# Building a binder for thiamine diphosphokinase

The target is thiamine diphosphokinase from Eubacteriales, and the binder is a 93-residue minibinder.

Target sequence: MKAVVVGSGDPVGPELLKERCLDADIIIAADGGGLYLYEAGIVPDVLIGDFDSIPSDVLDFFRSQKKVAICSFSREKDFTDMELAVEMAVSRGADEVCILSATGTRLDHSAGNILLLYSLLQKGIRGWVEDANNRVYLTQGRMELKRLDNWKVSLIAISPEVNGVTTSGLQYPLMNDTLVLGSCRGVSNEFASDTAVISVEKGLLMVILSRG

Starting design: NDDDDFSFSASLIGNYVTFEDELKKNGFPMQIEKILDDEEVEEFLKRDKKEYFFKFMDKYFGGFEKFFKVFDKYFEKFKKNLGYDEYLKKYKK

Folding the sequences together gives this model.
Amino acid sequence: MKAVVVGSGDPVGPELLKERCLDADIIIAADGGGLYLYEAGIVPDVLIGDFDSIPSDVLDFFRSQKKVAICSFSREKDFTDMELAVEMAVSRGADEVCILSATGTRLDHSAGNILLLYSLLQKGIRGWVEDANNRVYLTQGRMELKRLDNWKVSLIAISPEVNGVTTSGLQYPLMNDTLVLGSCRGVSNEFASDTAVISVEKGLLMVILSRG
Amino acid sequence: NDDDDFSFSASLIGNYVTFEDELKKNGFPMQIEKILDDEEVEEFLKRDKKEYFFKFMDKYFGGFEKFFKVFDKYFEKFKKNLGYDEYLKKYKK
């Protein structure tokens, strides 16, 4: 079951938004992410948050839609709307979660939202953060990537060491290598095949597909 | 009510159902709103509201137990103080 979670960060553009929502079994909007869906003519399954950043007429529109469940959480210093939306996707039975509009000029929000992928990883759920130019994953084991022409693949250690890093299908392969936190060694790799495989024996690795 | 270990208010205005926190001290930290169809409205009006809420959670949120397991640390106080374990015995075997 595929879930799309739409946050209130920078818009990803209507084309990507519509593509991911069409492919999804469930669409969840976190607070201001509802506005992006409204403007694109897309109705979510769940709208969640405290709704301080969504216009009241947009909120009333969603209230009028039979599909929509509206979940208002009390403002809680320990949890963000995006965090609650990702947990809602898990509650609804997602085994794949695409997170849109999770990044923007606020680096604290962007970093926090990207690191929510760790919660998904610990539950065995495939998750990534996406915009027009980026797809961000976390892994502690094996993952596969489909080639995207003219996209780079960057391997970034998030734990102090990431051991036993082995790749296939990349231009600059790694074979039982160690990547270390603070090093750029794995940045800007390239696809060499239609499928790339990345394996990690120990540690937490961030994998970023990027263009531009 | 001595037998009411789990307490929401459940209200219906037309076909809009709202479930919200009845317990001010130990609160349910979430309010849920949904449009019901005609059959669901009839069921709401005729059923015990606690029983109706749990069927609603089964239909729209993957089940009450699954929901609370996922949201465990956010609802920890609610589960412990409102008889969640007794709910599992009665309604969710």

Every structure and every binding effect described below is computed, not measured; the effects are plausible, but they remain predictions.

## Strand 3 and the neighboring helix

The first candidate changes two residues on the binder's strand 3. With M to D at position 30 and E to D at position 33, the association of this binder with the target is predicted to deteriorate sharply. In the starting design, M30 rests against C71 and F73 of the target, while E33 forms a salt bridge with the target's R63 and pairs backbone to backbone with its I70. The model no longer places the altered binder reliably, so its new contacts can't be read. A charged aspartate probably suits the hydrophobic surroundings of position 30 poorly. The starting design remains the best so far.

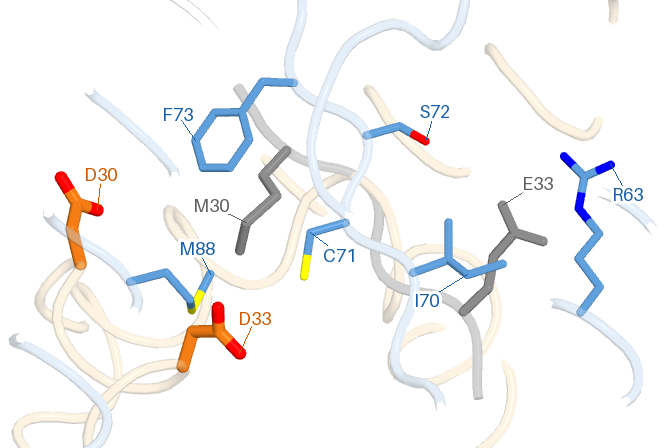
Binder substitutions M30D and E33D, laid onto the earlier design's pose, with the old side chains in gray, the new ones in orange and target residues including R63, I70, C71 and F73 in blue. Dashes in these pictures mark polar contacts in a single prediction; the discussion ignores those that don't recur across predictions.

The next candidate moves to the loop at position 61 and to helix 3. Predicted binding of the target by this binder after F to Y at position 61 and K to Y at position 66 is far worse. F61 lies against the target's A69, C71 and M88, and its backbone hydrogen-bonds to S91; K66 also touches S91. Neither tyrosine has a dependable modelled position. One possible reason is the hydroxyl that Y61 brings to mostly hydrophobic surroundings. Neither substitution is kept.

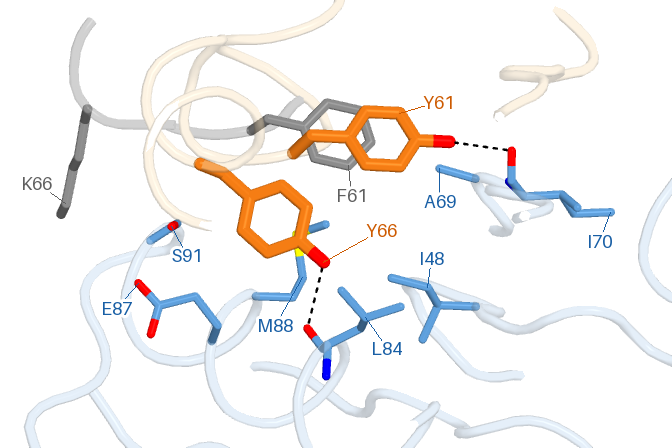
Binder substitutions F61Y and K66Y near target residues A69, E87, M88 and S91.

With I to V at position 32 and F to N at position 67 in place, predicted binding falls steeply. I32, on strand 3, only grazes the target's I70 and C71, whereas F67, on helix 3, sits against M88. The docked arrangement again becomes uncertain. Asparagine is polar and probably a weak replacement for phenylalanine beside a methionine, though the two changes aren't separated. The starting design still stands.

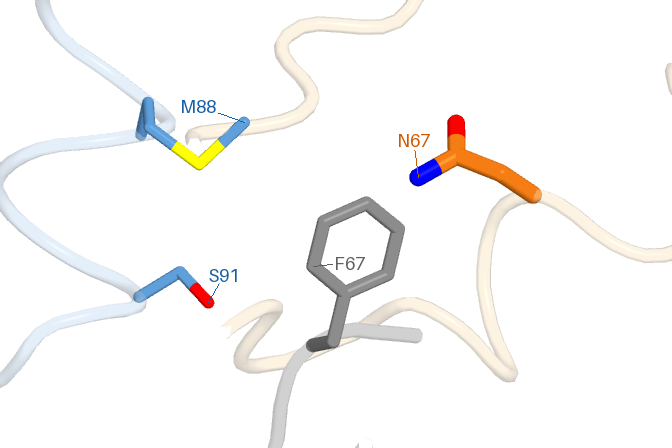
Binder substitution F67N, laid onto the earlier design's pose, near target residues M88 and S91.

## Around positions 35 and 61

With Y to F at position 16 and I to T at position 35, the association of this binder with the target is predicted to hold at about the same level. F16, on strand 2, keeps the contact with the target's R63 that Y16 makes. On strand 3, I35 touches S64 and K66; T35 keeps K66, gives up S64, and its side chain hydrogen-bonds to the backbone of R63. That new bond may offset the lost contact. With no clear gain, neither change is carried forward.

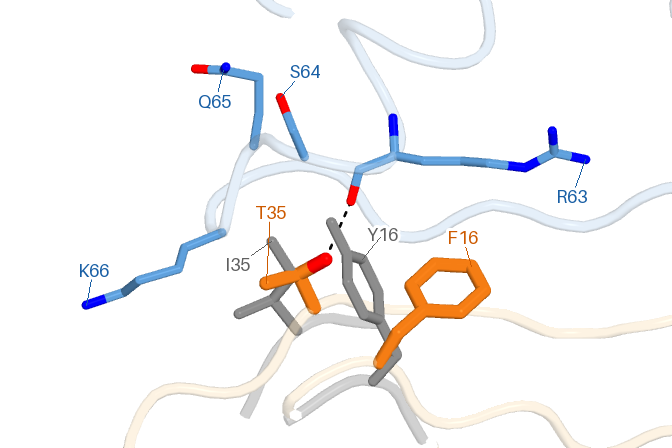
Binder substitutions Y16F and I35T near target residues R63, S64, Q65 and K66.

Predicted binding of the target by this binder after I to F at position 35 and F to W at position 61 deteriorates badly. The original I35 rests on the target's S64 and K66, and F61 on A69, C71 and M88. Neither replacement can be located with confidence. Both new side chains are larger than the old ones, so crowding is a reasonable guess, but the pair can't be split. The best design so far is unchanged.

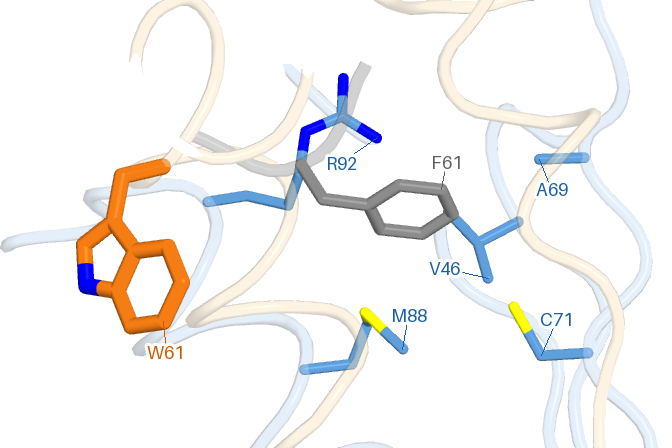
Binder substitution F61W, laid onto the earlier design's pose, near target residues A69, C71, M88 and R92.

A broader candidate combines I to Y at position 35, Y to L at position 60, G to P at position 62 and Y to W at position 74. With these in place, predicted binding falls far below that of the best design so far. Y60 uses its backbone to hydrogen-bond to the target's R92, G62 only brushes S91 and R92, and Y74 has no steady contact with the target. The new complex is too uncertain to show what replaces these interactions. Tyrosine's extra size at position 35 may contribute, but any of the four could matter. None is retained.

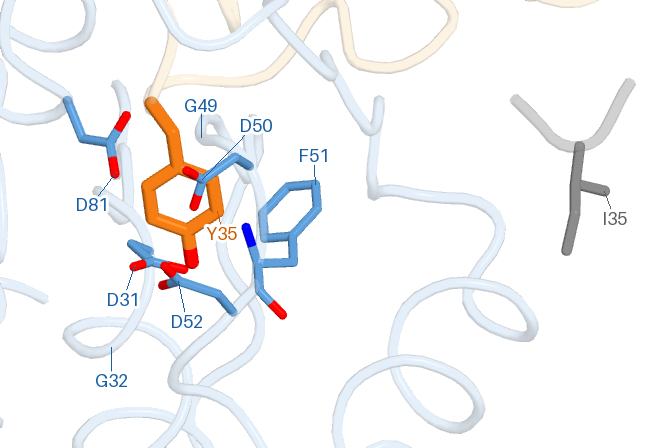
Binder substitution I35Y, laid onto the earlier design's pose, with target residues including D31, D50, F51 and D81.

## The middle of strand 3 and its surroundings

The next candidate has Q to S at position 31, K to W at position 34, Y to E at position 60 and F to V at position 61. With these substitutions, the association of this binder with the target is predicted to weaken greatly. Q31 pairs through its backbone with the target's S72. K34 lies against V68 and A69, and its side chain hydrogen-bonds to the backbone of K66. No trustworthy arrangement emerges for the changed residues. The smaller valine at 61 may cover less of the target's hydrophobic surface, but three other changes accompany it. All four are dropped.

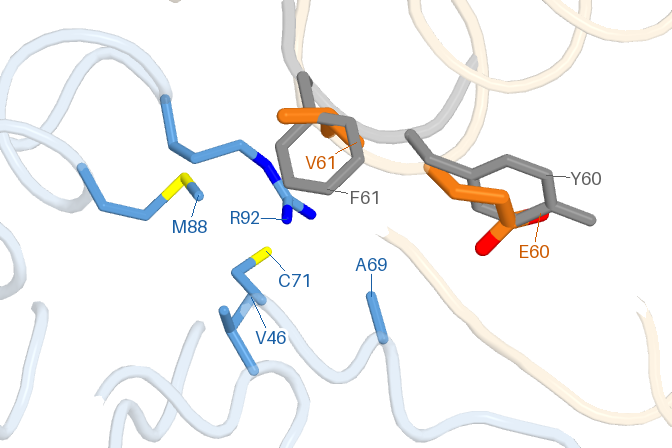
Binder substitutions Y60E and F61V near target residues A69, C71, M88 and R92.

Predicted binding of the target by this binder after E to D at position 33 and F to Y at position 61 is much poorer. Both substitutions have appeared before with other partners; now they appear together. The position of the complex is once more unclear, so the fate of E33's salt bridge with the target's R63 is unknown. Aspartate keeps the negative charge but is shorter, which may make R63 harder to reach. The starting design is still the reference.

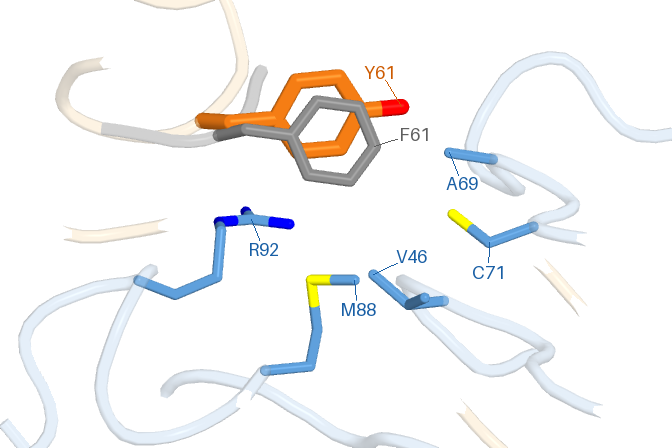
Binder substitution F61Y, laid onto the earlier design's pose, near target residues A69, C71, M88 and R92.

With M to F at position 30 and E to M at position 33 in place, predicted binding drops heavily. F30 stays hydrophobic, as suits the target's C71 and F73, but M33 has no charge with which to form a salt bridge to R63. That loss is a likely contributor, although the uncertain model can't confirm it and doesn't isolate either change. Neither goes forward.

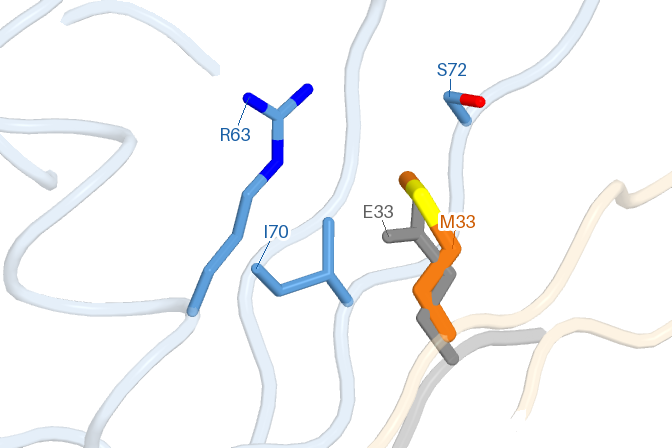
Binder substitution E33M near target residues R63, I70 and S72.

Another candidate makes four changes: E to Q at position 33, K to A at position 34, Y to I at position 60 and F to D at position 71. With them, the association of this binder with the target is predicted to suffer a large loss. F71, in a loop, originally contacts the target's F73 and L84. None of the replacements has a reliable modelled contact. Glutamine is about as long as glutamate but neutral, so losing the charge opposite R63 may be part of the problem. The best design so far doesn't change.

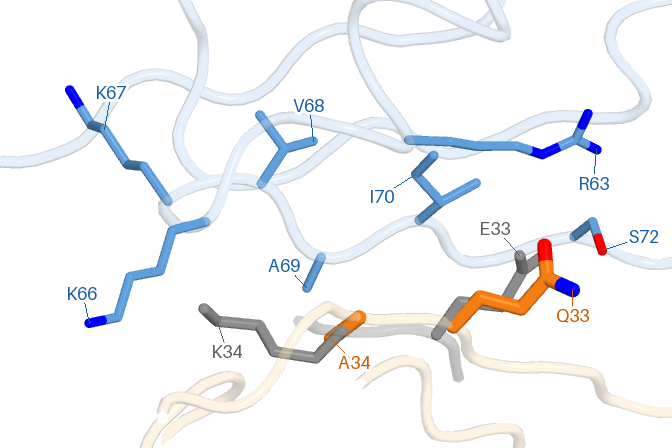
Binder substitutions E33Q and K34A near target residues R63, K66, V68, A69 and I70.

## Helix 3 and the charged contacts

Predicted binding of the target by this binder after Y to W at position 60 and K to W at position 66 is worse. This time the complex can be read. W60 keeps the backbone hydrogen bond to the target's R92. W66 touches L84, E87, M88 and S91, where K66 touched only S91, and its side chain hydrogen-bonds to the backbone of L84. Meanwhile, the binder's F67 loses its contact with M88. The bulky tryptophan may be disturbing F67, so more contact at one position need not help the whole. Both substitutions are set aside.

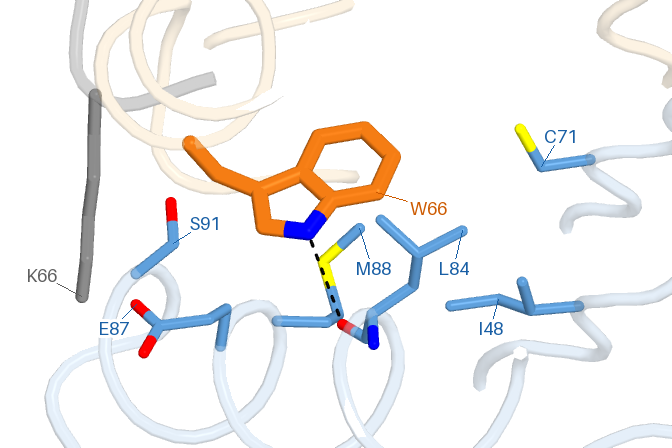
Binder substitution K66W, with the old binder laid onto the new pose, near target residues L84, E87, M88 and S91.

With Y to D at position 16, E to V at position 33, K to S at position 66 and Y to F at position 74 in place, predicted binding falls by a wide margin. The starting residues at 16 and 33 both meet the target's R63, K66 meets S91, and Y74 makes no steady contact. The model loses a clear view of the complex. Valine can't form the salt bridge that E33 makes, a plausible part of the cost, though not one separated from the rest. The starting design is kept.

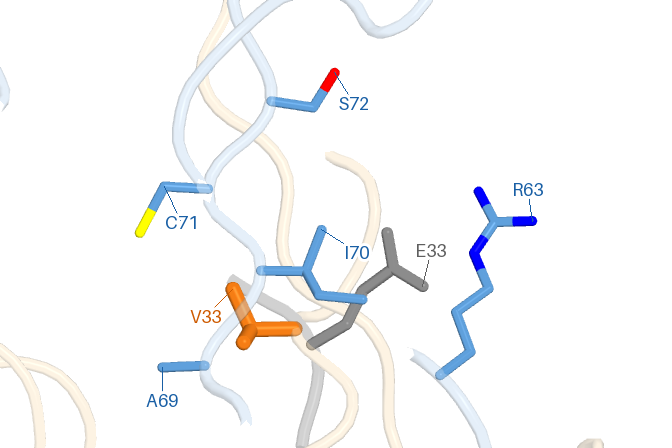
Binder substitution E33V near target residues R63, A69, I70 and S72.

## The loop at 70 and the ends of the contact strand

With Q to K at position 31 and V to K at position 70, the association of this binder with the target is predicted to improve. K31 keeps the backbone pairing with the target's S72. In the loop, V70 touches only E87; K70 touches F79 as well and forms a salt bridge with E87. Opposite charges offer a likely reason for the gain, though K31 isn't tested separately. Both lysines are carried forward in the new best design.

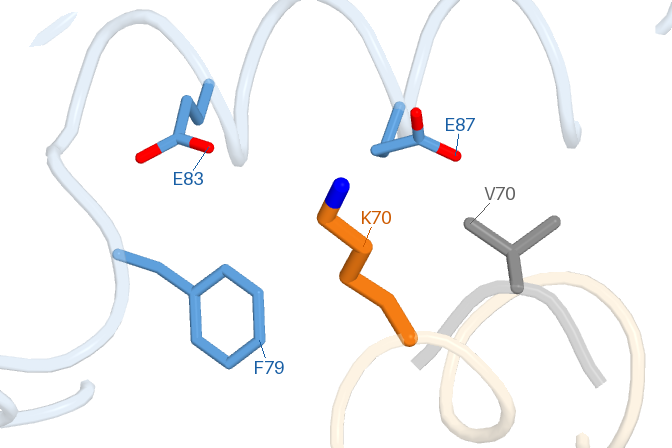
Binder substitution V70K, with the old binder laid onto the new pose, near target residues F79, E83 and E87.

Predicted binding of the target by this binder after P to R at position 29 and F to M at position 61 improves again. P29 merely rests against the target's S74, while R29 makes backbone hydrogen bonds with it, including a backbone-to-backbone pair. M61 gives up A69 but keeps C71, M88 and the backbone bond to S91. K70 also gains contact with E83. Proline lacks the backbone N–H of other residues, so replacing it may help this pairing. Both changes join the best design so far, with their separate shares unknown.

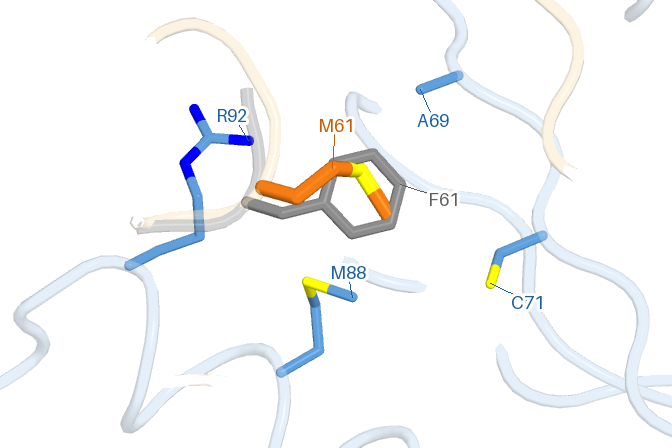
Binder substitution F61M near target residues A69, C71, M88 and R92.

The next candidate carries S to T at position 11, I to L at position 35, F to M at position 68 and D to E at position 72. With these in place, predicted binding rises. Only position 35 touches the target: L35 keeps S64 and K66 but loses the contact with Q65 that I35 has in this background. The other three have no steady contact before or after. The contacts therefore don't explain the improvement. All four substitutions are carried forward together.

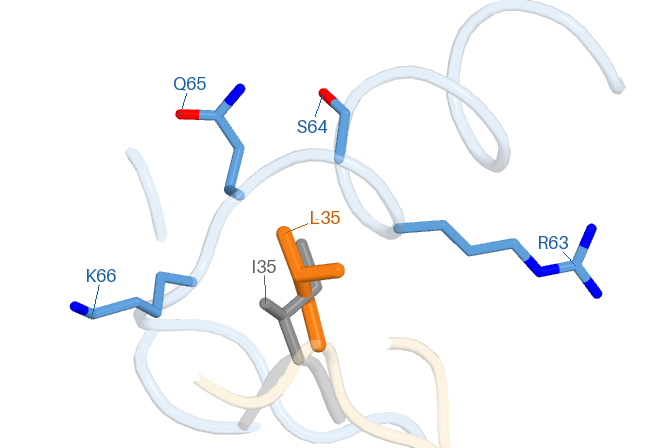
Binder substitution I35L near target residues R63, S64, Q65 and K66.

With F to I at position 28 and M to S at position 61, the association of this binder with the target is predicted to deteriorate. F28, on strand 3, sits against the target's F73; I28 only skims S74. S61 keeps M88 and the backbone bond to S91, and adds a backbone pairing with R92, but loses C71. Less hydrophobic contact is a plausible reason, shared between two changes that can't be told apart. Neither is kept.

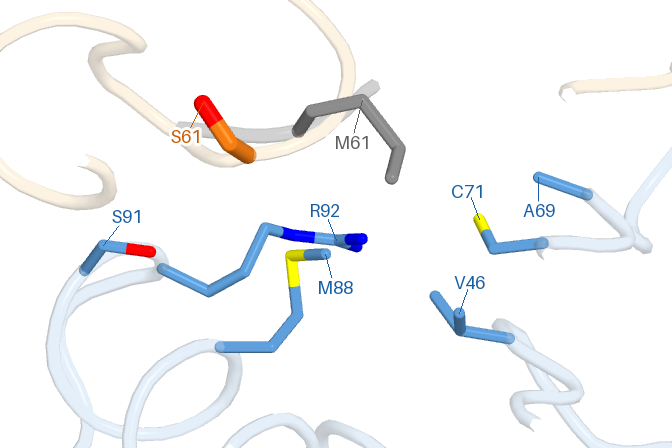
Binder substitution M61S near target residues C71, M88, S91 and R92.

The overall best is therefore the candidate that adds T11, L35, M68 and E72 to the earlier K31, K70, R29 and M61. Its predicted binding is far better than that of the starting design, and its modelled interface is confident.

Final design: NDDDDFSFSATLIGNYVTFEDELKKNGFRMKIEKLLDDEEVEEFLKRDKKEYFFKFMDKYMGGFEKFMKKFEKYFEKFKKNLGYDEYLKKYKK

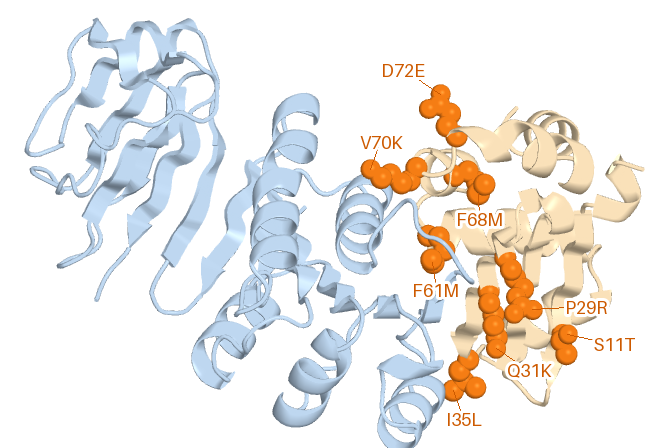
The whole final complex, with the target in pale blue, the binder in pale orange and the side chains that differ from the start shown as orange spheres.

## What this target wants from a binder

The predictions favor a strand that pairs with the target's strand from A69 to F73 and continues to S74. Binder positions 29, 31 and 33 supply backbone pairing. At 29, arginine is favored over proline, though it arrived with another change. At 33, keep glutamate: it meets R63, and every candidate that replaced it fared far worse, always alongside other edits.

Around that strand, the target calls for hydrophobic side chains. Phenylalanine at 28, 67 and 71 and methionine at 30 fit this pattern. Position 61 accepts methionine in an improved candidate, while tyrosine, tryptophan, valine and serine all appear in poorer ones. At 35, leucine is favored and threonine is tolerated; the larger aromatics are best avoided. K34 is worth keeping for its bond to the backbone of K66.

Near the acidic residues E83 and E87, lysine at 70 is the favored choice. In the final model its salt bridge is with E83, while K73 pairs with D78. Lysine at 66 is also worth keeping, since tyrosine, tryptophan and serine there all accompany losses. At 60, the contact comes from the backbone, so the side chain's role remains unclear. One caution concerns K31, which lies close to the target's R63: like charges make that an uneasy neighbor, even in the best design.